# Fitting antibody loops to a helix-turn-helix domain

The site on this helix-turn-helix domain protein posed a problem of mixed chemistry. Aromatic and aliphatic side chains lay among charged ones, across several helices and a connecting loop, so an antibody Fv had to cover nonpolar surface while accommodating the charges beside it. Every structure and outcome described here was computed, and none was measured.

Target sequence: MRSDAFIHDLIDWIDNNIEGRLDLDTVSERAGYSKWHLQRMFKEHTGYPLGEYIRSQKLKKSADRLTTSNEPILNVAISLGFDSQQSFNRSFKRQFGKAPGAWRRSVVQQHSKSLQS

Starting Fv: VH: EVQLVESGGGLVQPGGSLRLSCAASGFLFKVFSMNWVRQAPGKGLEWVGEIKAEMYSYTTHYAESVKGRFTISRDDSKNSLYLQMNSLKTEDTAVYYCARTDVHNGDYGLMSNSIGPWGQGTTVTVSS VL: DIVMTQTPLSLSVTPGQPASISCKSSQSLVNSNGKNLLNWVLQKPGQSPQRLIYEASKRDSGVPDRFSGSGSGTDFTLKISRVEAEDVGVYYCMQTLDLVTFGQGTKLEIK

Residues are numbered sequentially along each chain. Antibody residues carry a chain label, and all substitutions were in VH, with VL unchanged. In the starting model, VH Val31, Phe32, Tyr56 and Val103 surrounded target Tyr48, while VH Lys30 formed a salt bridge with target Asp15. Each variant was compared with the reference, the best design up to that point.

## The VH loops around target Tyr48

The first variant was VH M55F+N105H. In CDR-H2, VH Met55 had rested against target Ser56 and Lys60, with a backbone hydrogen bond to target Gln95. In CDR-H3, VH Asn105 had touched target Pro49. The pair was predicted to disfavor binding strongly. No reliable bound structure emerged, so the contacts offered no explanation. Rigid rings may have fitted poorly where more adaptable side chains had been, but neither substitution could be blamed alone.

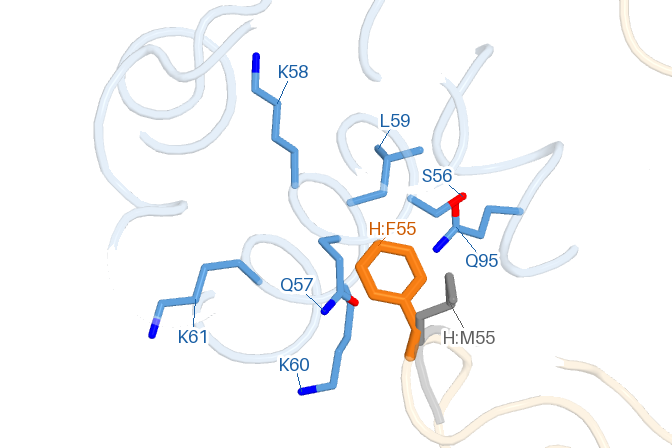
VH M55F laid onto the reference pose near target Ser56, Lys60 and Gln95, with the old side chain gray, the new one orange and target residues blue. Dashes in these pictures mark polar contacts in a single prediction; the description keeps to bonds found in a majority of the models.

VH F27K+E54R changed two peripheral residues: VH Phe27 in CDR-H1 had grazed target Thr46, and VH Glu54 in CDR-H2 had grazed target Lys60. With both substitutions made, predicted recognition deteriorated sharply, and the Fv could not be placed with confidence. Arginine may have been repelled by the target lysine, or losing the phenylalanine may have unsettled its loop.

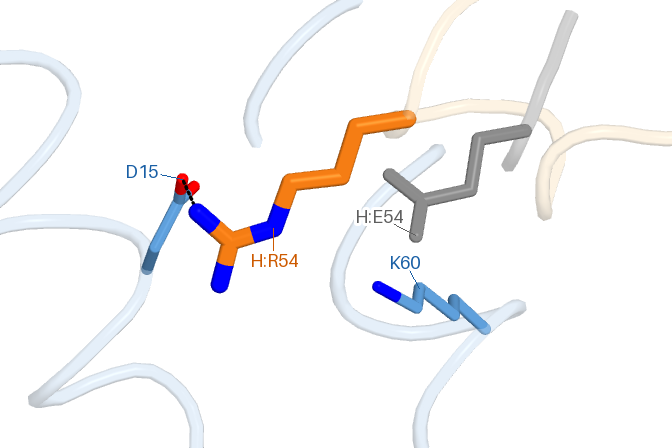
VH E54R beside target Asp15 and Lys60.

VH V103Y enlarged a CDR-H3 valine that had leaned on target Tyr48. Computed affinity turned out lower. The binding geometry was uncertain, although a long phenolic side chain could plausibly have crowded a space suited to valine.

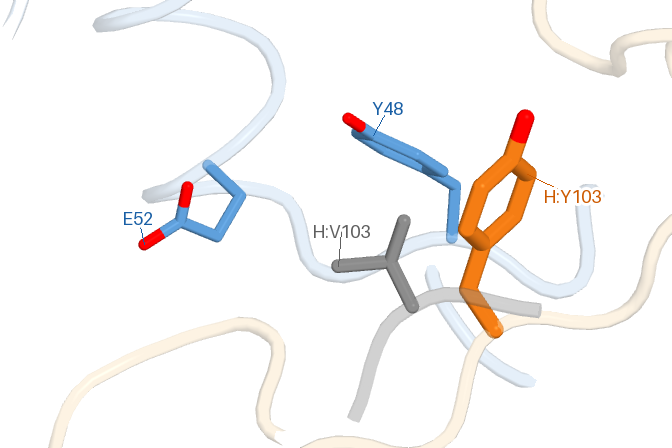
VH V103Y with target Tyr48 and Glu52.

VH F32S removed a CDR-H1 ring that had covered target Gly47 and Tyr48. It had a roughly neutral influence on predicted binding and was not kept. Serine made no lasting contact, but VH Asp102 gained a salt bridge with target Lys43. Either the ring had contributed little, or the new charge pair offset its loss.

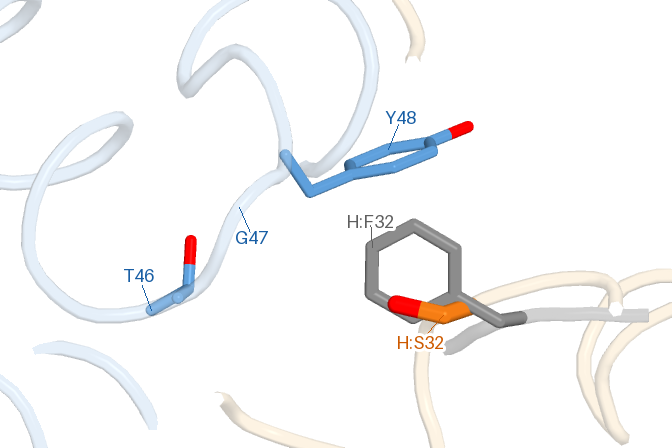
VH F32S next to target Thr46, Gly47 and Tyr48.

VH L28R replaced a CDR-H1 leucine that had both packed against target Thr46 and shared a main-chain hydrogen bond with it. Once this change was made, modelled recognition deteriorated greatly. No dependable pose was available to show why, though a long charged side chain may have been a poor match for the nonpolar surface near target Ile11.

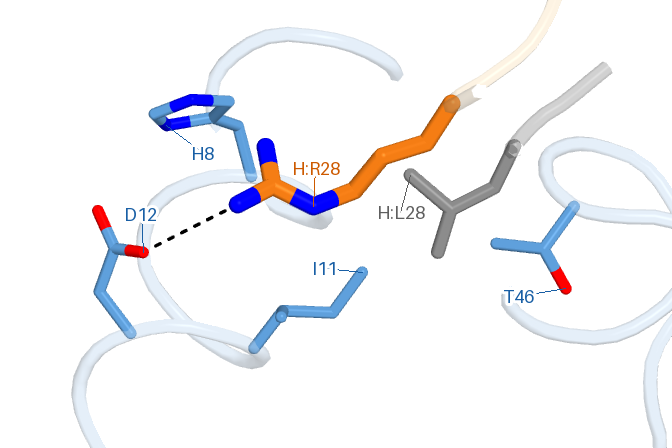
VH L28R near target His8, Ile11, Asp12 and Thr46.

VH F27P+Y56D altered the light contact between VH Phe27 and target Thr46, along with VH Tyr56, which had hydrogen-bonded to target Tyr48 and lain against target Gln95. Predicted affinity came out far lower, and the complex had no well-defined arrangement. Aspartate probably could not reproduce the reach and packing of tyrosine, but proline might also have distorted CDR-H1.

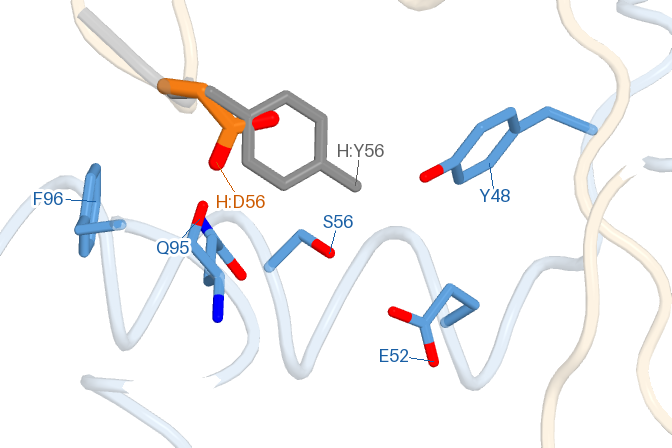
VH Y56D laid onto the reference pose, with target Tyr48, Glu52 and Gln95.

VH V103I+Y108G paired two CDR-H3 changes. VH Val103 had contacted target Tyr48, whereas VH Tyr108 had no consistent partner on the target. Together they were about neutral for predicted binding, so the starting design remained the reference. Isoleucine preserved the contact with target Tyr48, and glycine gained none. A branched aliphatic residue seemed to suit VH position 103 better than tyrosine had.

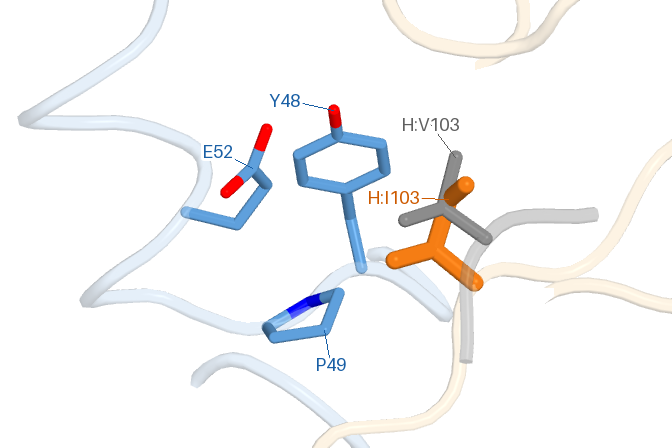
VH V103I beside target Tyr48, Pro49 and Glu52.

## The patch at target Phe96 and Trp103

VH S57L replaced a CDR-H2 serine that had only brushed target Phe96 and Trp103. With leucine in place, predicted recognition improved, and this variant became the reference. VH Leu57 settled against both rings and against target Lys60. The likely gain was burial of nonpolar surface, since leucine can cover aromatic rings and the hydrocarbon stem of a lysine in a way that small, polar serine cannot.

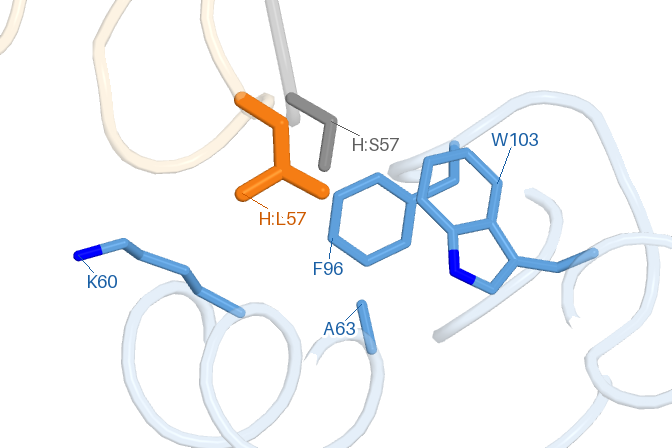
VH S57L among target Lys60, Ala63, Phe96 and Trp103.

## The edge at target Ile11 and Thr46

In the new reference, VH Leu28 still lay against target Thr46. Following VH L28F, computed affinity was lower. Phenylalanine kept that contact and also reached target His8 and Ile11, so the contacts alone did not explain the loss. Touching more of the target did not guarantee a better fit.

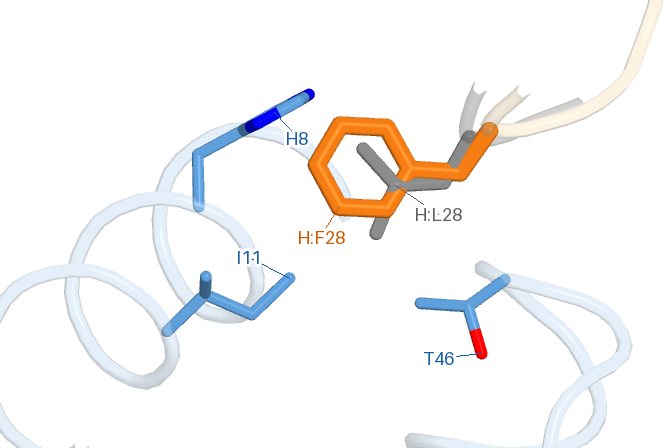
VH L28F with target His8, Ile11 and Thr46.

VH L28P+N105T changed the same leucine beside target Thr46, together with VH Asn105, which had no stable contact in this reference. The combination favored binding in the predictions, and both substitutions were carried forward.

The pose shifted, with VH Pro28 meeting target His8 and Ile11. VH Thr105 packed against target Lys43 and Pro49, made a backbone hydrogen bond to that lysine, and hydrogen-bonded to the backbone of target Gly47. Elsewhere, VH Val31 reached target Ile11, VH Phe32 left target Gly47, and VH Glu54 came near the like charge of target Asp15. Proline may have stiffened its loop while threonine secured another, but this variant could not separate their effects.

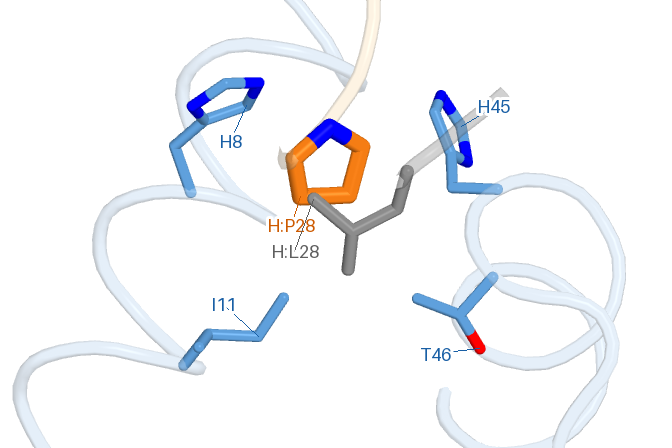
VH L28P near target His8, Ile11, His45 and Thr46.

VH P28L+E54D restored leucine where proline had touched target His8 and Ile11. It also shortened VH Glu54, which had packed and formed a salt bridge with target Lys60 while lying near target Asp15. With these changes, predicted recognition deteriorated, and the pair was set aside. VH Leu28 regained its packing and main-chain hydrogen bond with target Thr46, and VH Asp54 kept the salt bridge, but VH Val31 lost target Ile11. Poorer coverage of that isoleucine was one possible cause.

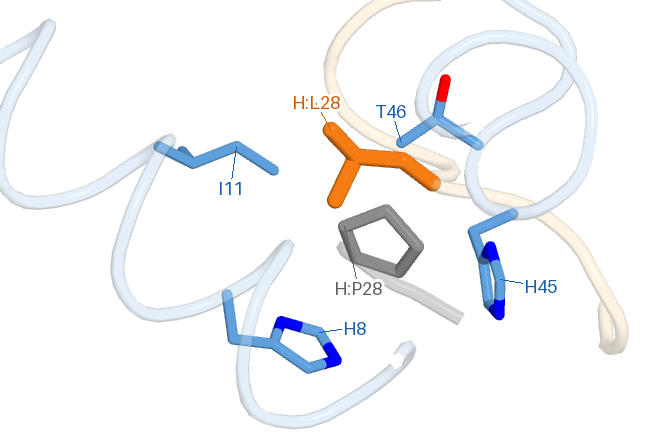
VH P28L near target His8, Ile11, His45 and Thr46.

## The helix bearing target Tyr53 and Lys60

VH L57W enlarged the leucine that had covered target Lys60, Phe96 and Trp103. Modelled affinity turned out much lower. Tryptophan retained those neighbors and added target Ala63 and Asp64, so no lost contact explained the drop. Given that leucine had also outperformed serine, the patch probably preferred a medium-sized nonpolar group, and the indole may have been too bulky.

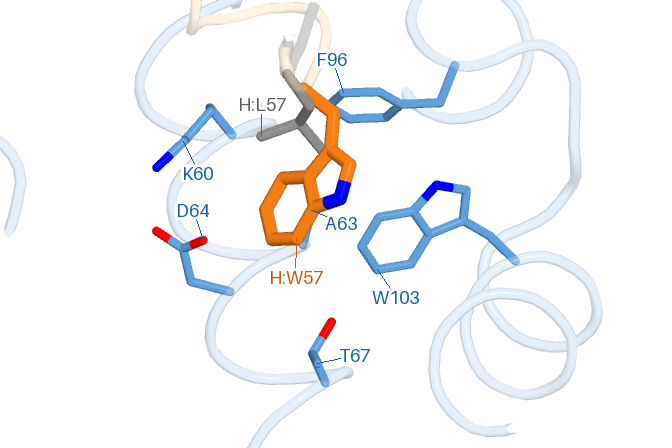
VH L57W among target Lys60, Ala63, Asp64, Phe96 and Trp103.

VH E54D was then made alone, shortening the glutamate that paired with target Lys60 near target Asp15. It was predicted to favor binding and entered the reference. Aspartate kept the salt bridge and packing with the lysine and added a hydrogen bond to target Gln57. Target Asp15 remained close, so better placement of the carboxylate was a likelier reason than relief of repulsion.

This design differed from the VH P28L+E54D variant only at position 28. That earlier loss could therefore be traced to exchanging proline for leucine.

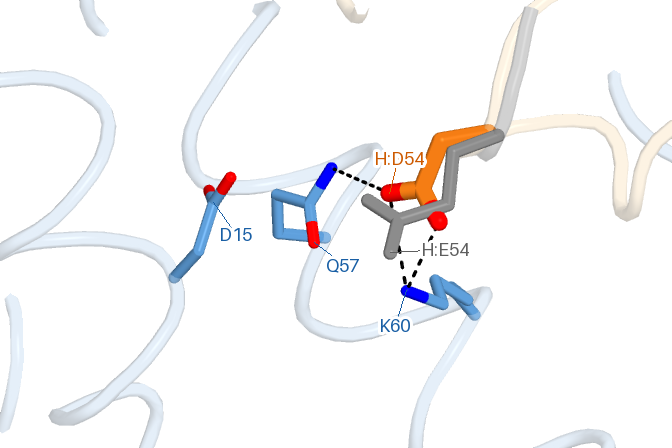
VH E54D with target Asp15, Gln57 and Lys60.

VH M55W replaced a methionine that now nestled against target Tyr48, Tyr53 and Ser56, with its backbone bonded to target Gln95. With tryptophan there, recognition was expected to deteriorate. The indole kept those contacts and added target Lys60, and VH Lys30 reached target Ile11. However, target Tyr48 lost both its packing with VH Val31 and its hydrogen bond with VH Tyr56. The large ring apparently fitted at its neighbors' expense.

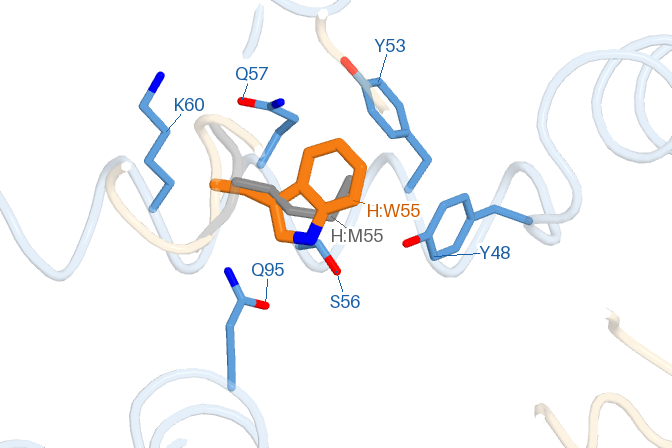
VH M55W beside target Tyr48, Tyr53, Ser56, Lys60 and Gln95.

VH V31H changed a CDR-H1 valine enclosed by target Ile11, Thr46, Tyr48 and Tyr53. Predicted affinity afterward was far lower, with no trustworthy bound pose. Histidine was probably too large and too polar for this mostly hydrophobic niche.

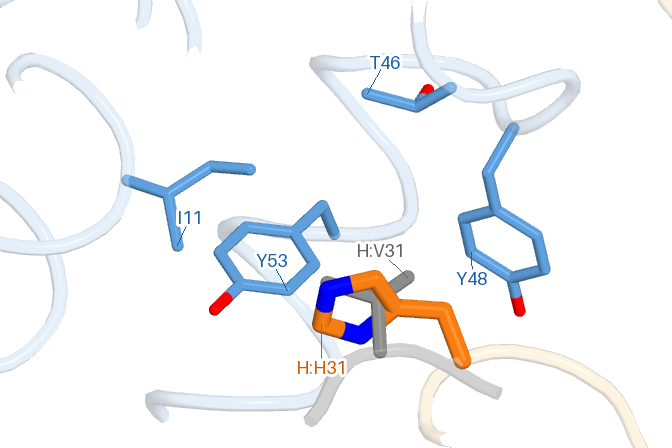
VH V31H among target Ile11, Thr46, Tyr48 and Tyr53.

## The interface as a whole

The best design carried VH L28P+E54D+S57L+N105T. Its predicted binding was far better than that of the starting Fv, and its interface was modelled with confidence.

Final Fv: VH: EVQLVESGGGLVQPGGSLRLSCAASGFPFKVFSMNWVRQAPGKGLEWVGEIKADMYLYTTHYAESVKGRFTISRDDSKNSLYLQMNSLKTEDTAVYYCARTDVHTGDYGLMSNSIGPWGQGTTVTVSS VL: DIVMTQTPLSLSVTPGQPASISCKSSQSLVNSNGKNLLNWVLQKPGQSPQRLIYEASKRDSGVPDRFSGSGSGTDFTLKISRVEAEDVGVYYCMQTLDLVTFGQGTKLEIK

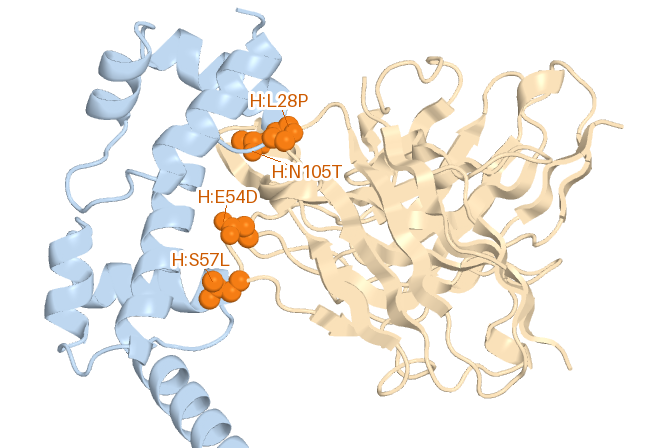
The final complex, with the target pale blue, the Fv pale orange and side chains that differ from the start as orange spheres.

At the center, the predictions favored moderately sized nonpolar side chains around target Tyr48, supplied by VH Val31, Met55, Val103 and Met111, with a hydrogen bond from VH Tyr56. On the flanks, they preferred proline at VH 28 against target Ile11 and leucine at VH 57 against target Phe96 and Trp103. The favored polar arrangement placed a short acid at VH 54 beside target Gln57 and Lys60 and retained VH Lys30 opposite target Asp15. It also included VH Thr105 near target Lys43 and Gly47, although that residue's own contribution was never isolated.

The predictions argued against larger aromatic rings at VH 28, 31, 55, 57 and 103, and against arginine at VH 28. On this surface, they rewarded side chains that fitted the available space over those that simply touched more of the target.